The target is an AAA-ATPase-like domain-containing protein from Muribaculaceae, possibly a single domain of it: MEKSFDRLEYLLSEELFFLRPGFSTAMLCREAGGREEDFDDYLMRNFGITLRDMVLLYAETYFRGVLDGK

The starting design is a 75-residue minibinder: NKLLVEIIADFLARFLEITGKEILSEEELEELAEEILEVKTPDEIFKKLKEKTNFTPDQTKFAVKQIQQIIKYLN

Folding the sequences together gives this model.
């Protein structure tokens, strides 16, 4: 799980995977090499958040910066 | 750096809410964000968050990473 989570974090932070047309948490998890349920469980145990929460945090930060940083 | 302060404060507000932690006021969050921007290293950010929030150590590490990404992206 830790290797898959590192991959998931990389996809969100460096590739901005949430910008992909037709993006879904299922698509993200498939690309990171894990199950959505397992990522949710890992995040809840270690950070107290869901996978959706994590994705929204990354996306909100990006769009806020783009819209407000002109 | 007003934009950075606002974005960091908004992140902290959301993370406190999602993790079910004690809510800080808008003024408190902006002050914390300003203090975070005054320090130089991730360790200093970690210490500042530890002083001002009830995040667990793992949640604090996550928050430090997010704040560093915000600073990196907007600078």

The site is largely helical, with a hydrophobic patch formed by target Phe47, Ile49, Met54, Leu57, Tyr58 and Tyr62 and charged residues nearby. The binder covers it with helices 1 and 4. Binder Phe11, Phe15, Ile18, Phe62 and Tyr73 lie against the patch, while binder Glu6 and Asp10 pair with target Arg64, and binder Arg14 with target Glu60.

All structures and binding effects here come from computation, not measurement. Each mutant is made from the best binder so far, called the template, and compared with it.

The Thr19Ser mutant is predicted to perform better against the target than the starting design. Both residues, in helix 1, only graze target Phe47, Gly48 and Ile49. Elsewhere, binder Phe62, Tyr73 and Leu74 gain packing on target Tyr58, Thr61 and Gly69 respectively, while binder Lys72 loses its salt bridge to target Glu14. Removing a methyl group may let the binder settle differently. This mutant becomes the template.

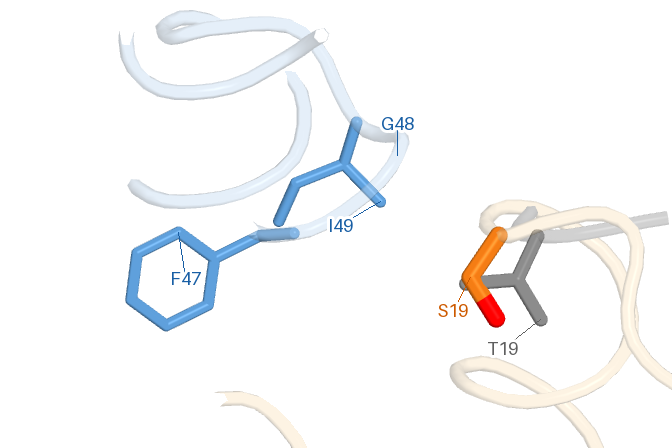
Thr19Ser beside target Phe47, Gly48 and Ile49, with the old side chain gray, the new one orange and target residues blue. Dashes in these pictures mark polar contacts in a single prediction; the description keeps to bonds found in a majority of the models.

Computationally, the binder carrying Glu6Lys and Ile70Leu binds less favorably than the template. Glu6 pairs with target Arg64, which a lysine could repel, and Ile70 rests on target Thr61, where leucine's different branching may fit poorly. The mutant cannot be placed reliably, and neither mutation can be singled out. Both are dropped.

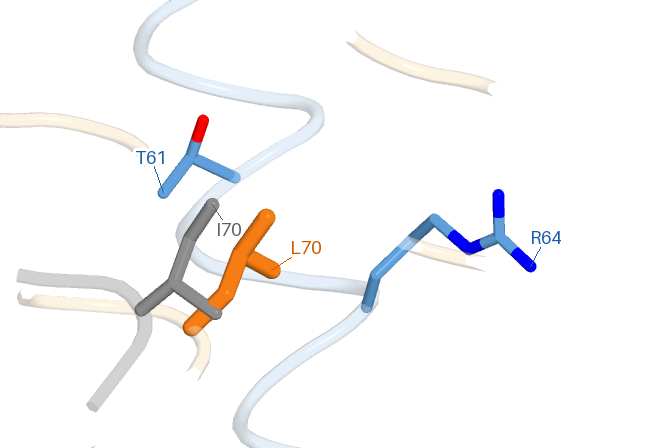
Ile70Leu with target Thr61 and Arg64.

Ile7Ser with Asp58Glu leaves the binder's predicted hold about as it was. Serine still lies against target Arg64, suggesting that position 7 does not need a large hydrophobic group. The longer glutamate only brushes target Asn46 and Phe47, whereas aspartate packed on that ring, and binder Leu74 slips off target Gly69. The template is unchanged.

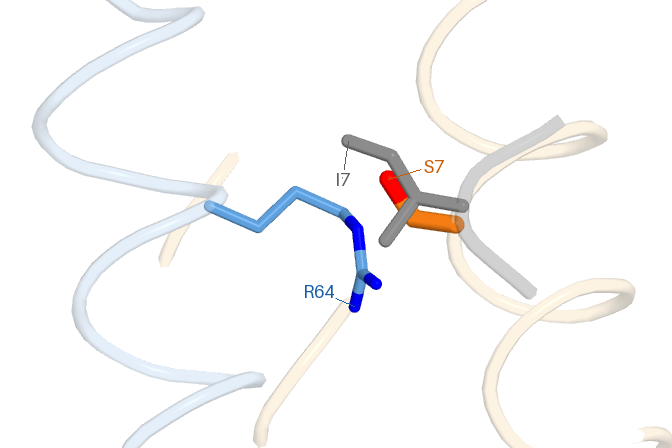
Ile7Ser next to target Arg64.

On this prediction, Ile70Phe would make binding much weaker. Isoleucine sits against target Thr61, and with phenylalanine no dependable complex emerges. A rigid ring is plausibly too large for the space between the helices, so Ile70 stays.

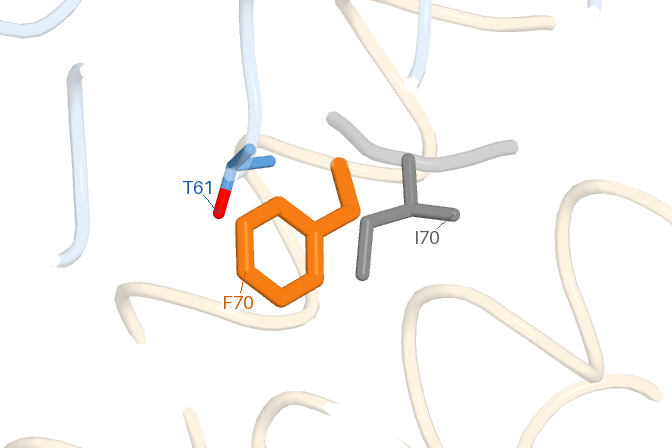
Ile70Phe with target Thr61.

Against the target, the Gln69Leu mutant is computed to outperform the template. Glutamine, in helix 4, hydrogen-bonds to the backbone of target Ser13; leucine instead packs against target Tyr58. Covering the ring with a wholly nonpolar side chain seems to outweigh that bond, even though binder Lys65 also loses its salt bridge to target Glu9 and binder Leu74 its contact with target Gly69. Leu69 is carried forward.

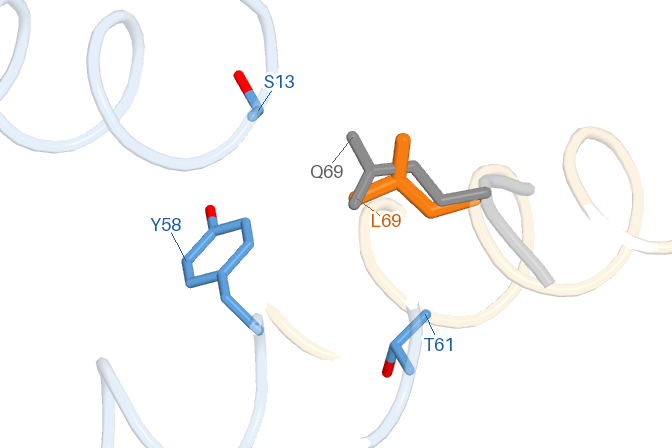
Gln69Leu among target Ser13, Tyr58 and Thr61.

The binder carrying Asp10Tyr is modelled to bind far less favorably than the template. Aspartate forms a salt bridge with target Arg64, which the bulky, neutral tyrosine cannot replace. With no trustworthy structure for the mutant, lost charge and crowding both remain possible causes. Asp10 is retained.

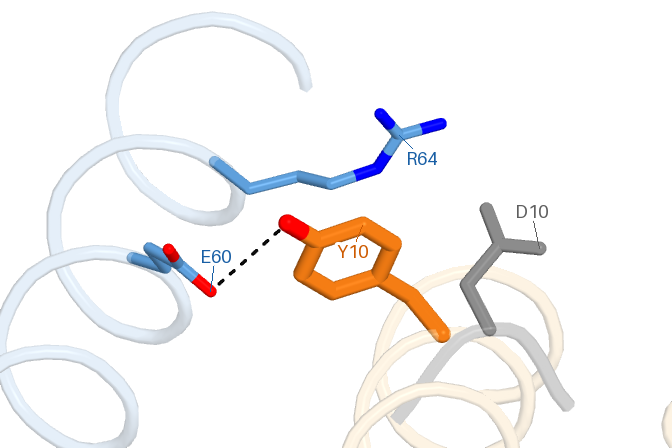
Asp10Tyr near target Glu60 and Arg64.

Phe15Gln with Lys65Trp leaves the predicted hold much looser. In the template, Phe15 covers target Ile49, while Lys65 lightly touches target Ser13 and Tyr58. The mutant has no well-defined placement. Making a hydrophobic contact polar could be responsible, as could adding a large indole ring, and the pair is discarded.

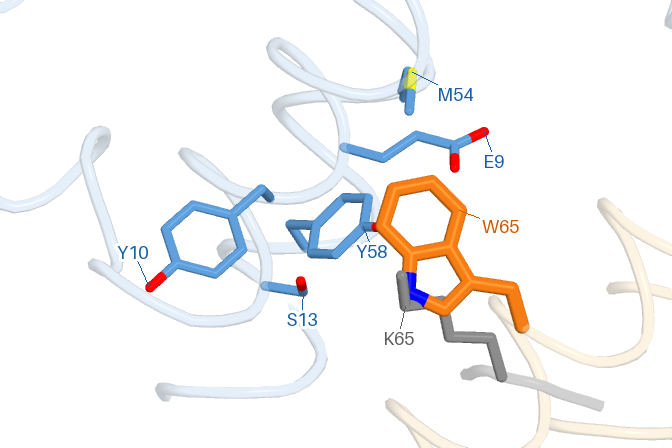
Lys65Trp with target Glu9, Tyr10, Ser13, Met54 and Tyr58.

Leu74Pro is expected to make binding far weaker. Leucine lies over target Gly65, whereas proline makes no lasting contact, and neighboring binder Tyr73 also loses its packing on that glycine. Proline lacks a backbone amide hydrogen and probably distorts the end of helix 4. The template keeps Leu74.

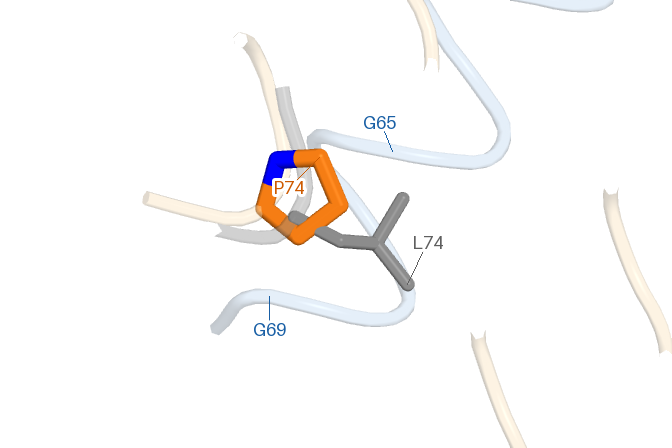
Leu74Pro beside target Gly65 and Gly69.

The mutant combining Ile7Asn and Ile18Leu performs better than the template in the prediction. Asn7 keeps the packing on target Arg64 and adds a hydrogen bond to target Asp68, which isoleucine cannot offer. Leu18 stays on target Asp53 and Leu57 but leaves Ile49. Binder Asp10 now also packs against target Arg64, as binder Glu6 loses its salt bridge there. The new hydrogen bond is a plausible source of the gain, but the mutations are not tested apart. Both enter the template.

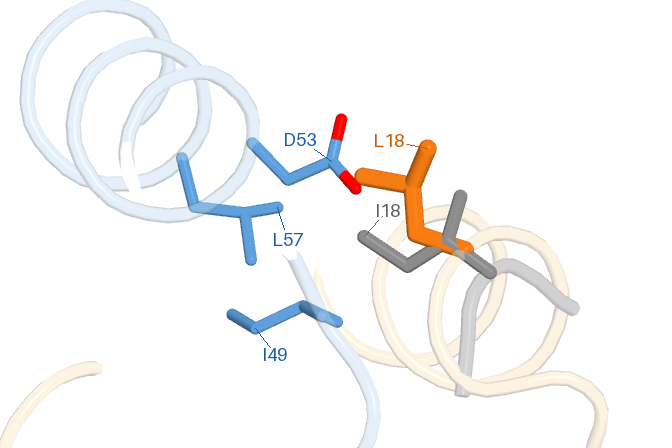
Ile18Leu with target Ile49, Asp53 and Leu57.

Computationally, the binder carrying Ser19Asp and Gln59Met compares very unfavorably with the template. Methionine preserves glutamine's packing on target Phe47 but loses the hydrogen bond to its backbone. Aspartate, like serine, only skims target Phe47, Gly48 and Ile49, yet it brings a charge near a mostly nonpolar surface. Either change could be costly, and neither is kept.

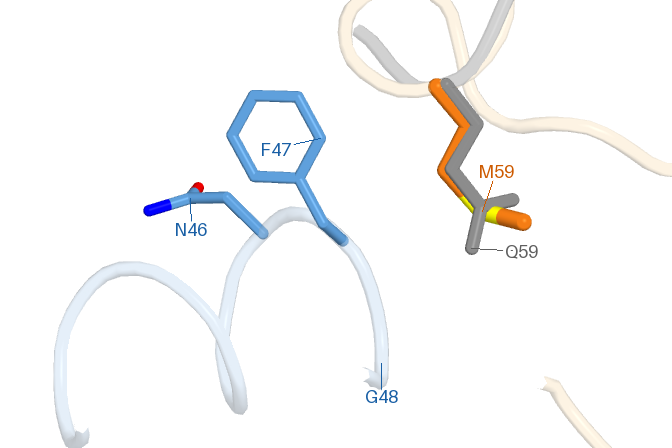
Gln59Met near target Asn46, Phe47 and Gly48.

Lys21Glu with Gln66Ile tightens the binder's predicted hold. Position 21, in a loop, has no stable target contact with either residue. Gln66 packs on target Tyr58 and hydrogen-bonds to Thr61, whereas isoleucine packs against both, extending the nonpolar face beside binder Leu69. Binder Asn7 gains a hydrogen bond to target Arg64 and binder Asp58 reaches target Asn46, although binder Phe15 leaves target Leu57. The contacts point toward Ile66, but a longer-range effect of the charge reversal cannot be excluded. Both mutations are adopted.

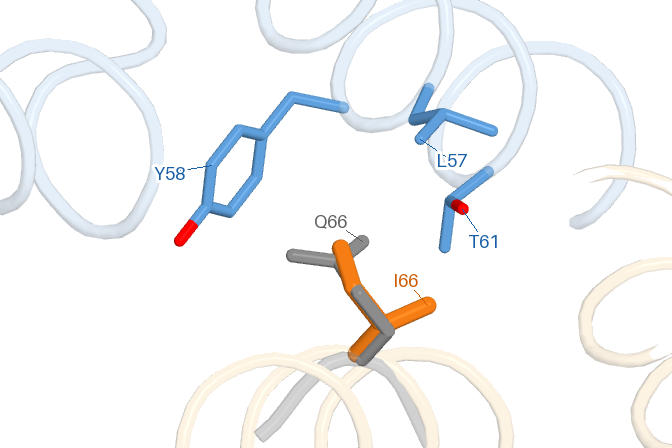
Gln66Ile with target Leu57, Tyr58 and Thr61.

On this prediction, Gln59Ala with Leu69Lys would weaken binding. Alanine still touches target Phe47 but gives up the backbone hydrogen bond. Lysine keeps leucine's contact with target Tyr58 and adds packing and a backbone hydrogen bond at target Ser13, while binder Lys65 switches its salt bridge from target Glu14 to Glu9. The added contacts apparently fail to offset the lost bond, the new charge beside the ring, or both. The template stands.

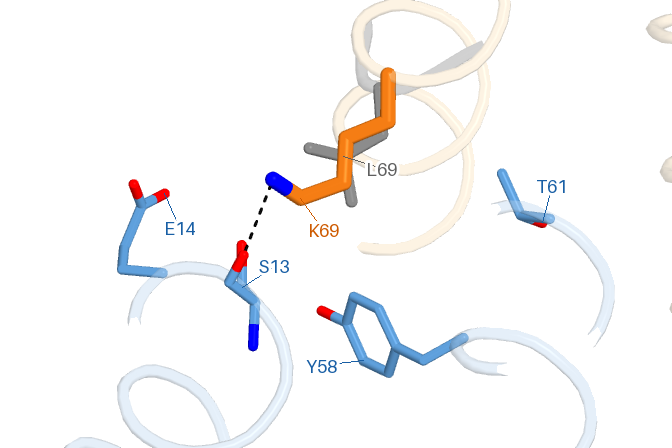
Leu69Lys among target Ser13, Glu14, Tyr58 and Thr61.

The mutant with Glu6Met and Asp58Asn is predicted to perform on par with the template. Glu6 by now scarcely reaches target Arg64, and methionine finds no steady partner. Asn58 remains on target Phe47 and hydrogen-bonds to target Asn46, against which aspartate packed, while binder Lys65 loses its salt bridge to target Glu14. These changes may be minor or may cancel, and they are not carried forward.

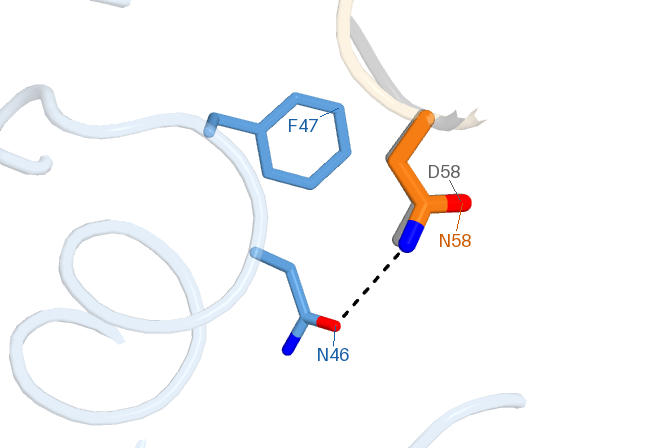
Asp58Asn beside target Asn46 and Phe47.

In the calculation, the binder carrying Asp58Asn and Leu74Thr binds less well than the template. Asn58 again bonds to target Asn46 and rests on Phe47. Leu74 now packs on target Asp68, but the shorter threonine merely brushes target Gly65. Target Arg64 also loses its hydrogen bond with binder Asn7 and its packing with binder Asp10. Since Asn58 is tolerated in the previous pairing, Thr74 is the likelier cause. Both are set aside.

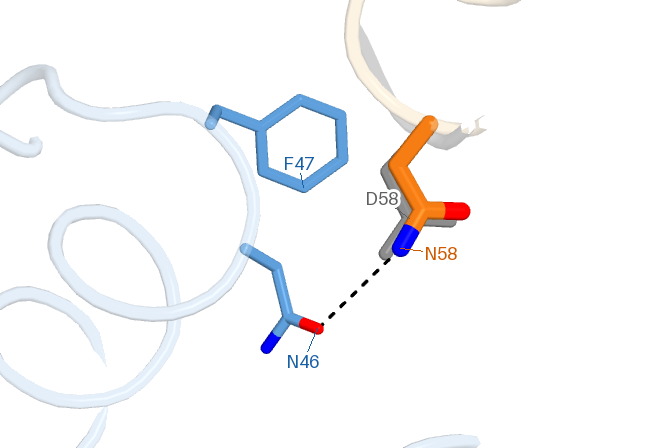
Asp58Asn in this mutant, with target Asn46 and Phe47.

Ile66Met with Leu69Gln loosens the predicted hold. Methionine contacts target Tyr58 and Thr61, as isoleucine does, but glutamine abandons target Tyr58 and returns to the backbone of Ser13. Binder Asp58 and Leu74 also lose their packing on target Asn46 and Asp68 respectively. The result agrees with the earlier benefit of leucine at 69, although the more flexible methionine may contribute. Ile66 and Leu69 remain.

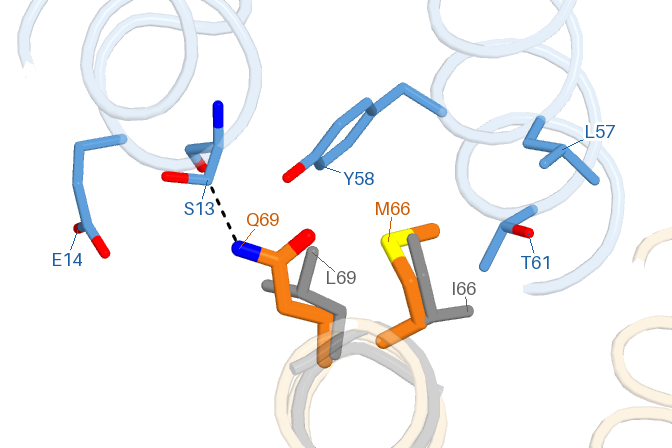
Ile66Met and Leu69Gln with target Ser13, Glu14, Leu57, Tyr58 and Thr61.

Gln59Phe is predicted to make binding much weaker. Glutamine both lies against target Phe47 and bonds to its backbone. A phenyl ring cannot make that bond and may be too bulky, though the mutant yields no reliable structure to confirm this. Together with the methionine and alanine mutants, this suggests that nonpolar contact alone is insufficient here. Gln59 stays.

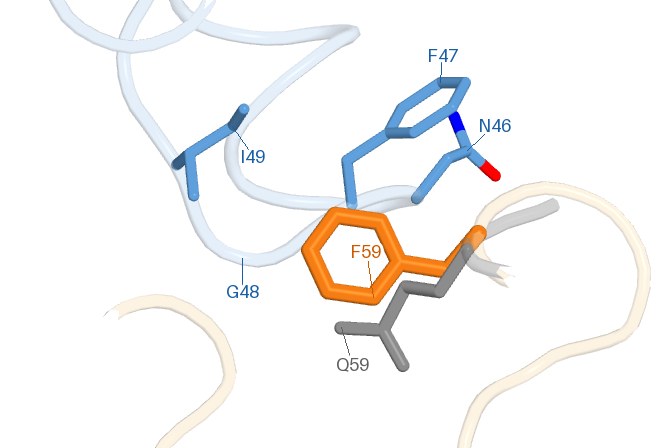
Gln59Phe laid onto the template's pose, with target Asn46, Phe47, Gly48 and Ile49.

The best design carries Ile7Asn, Ile18Leu, Thr19Ser, Lys21Glu, Gln66Ile and Gln69Leu. Its interface is modelled with confidence, and it is predicted to bind far better than the starting design.

Its sequence is: NKLLVENIADFLARFLELSGEEILSEEELEELAEEILEVKTPDEIFKKLKEKTNFTPDQTKFAVKIIQLIIKYLN

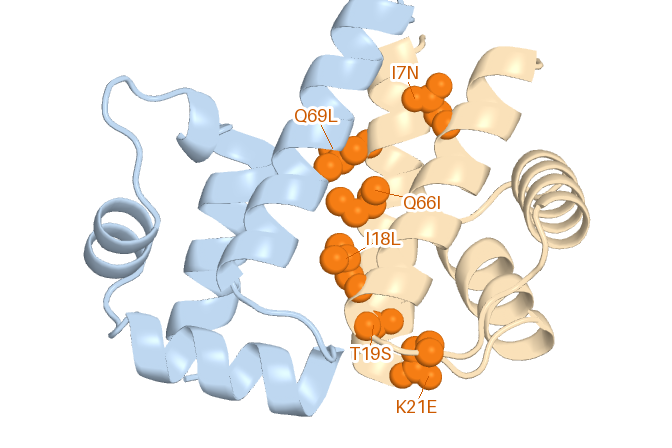
The final complex, with the target pale blue, the binder pale orange and side chains that differ from the start as orange spheres.

For this target, the predictions favor a hydrophobic center with specific polar contacts around it. Binder Phe11, Phe15, Leu18 and Phe62 cover the surface formed by target Phe47, Ile49, Met54 and Leu57. Aliphatic side chains suit target Tyr58, clearly at binder position 69 and probably at 66, while binder Tyr73 and Leu74 continue the packing along the target helix.

At one end, the predictions favor binder Gln59, whose amide bonds to the backbone of target Phe47, and a small, neutral serine at binder position 19. Along the charged flank, they favor binder Asp10 against target Arg64, accompanied by binder Asn7 bonding to target Arg64 and Asp68 and binder Arg14 pairing with target Glu60. Binder positions 6 and 58 appear more tolerant.

The changes to avoid in the binder are aromatic rings at 10, 59 and 70, and proline at 74. Paired mutations also argue, less directly, against a polar residue at 15 or 74, a negative charge at 19 and tryptophan at 65.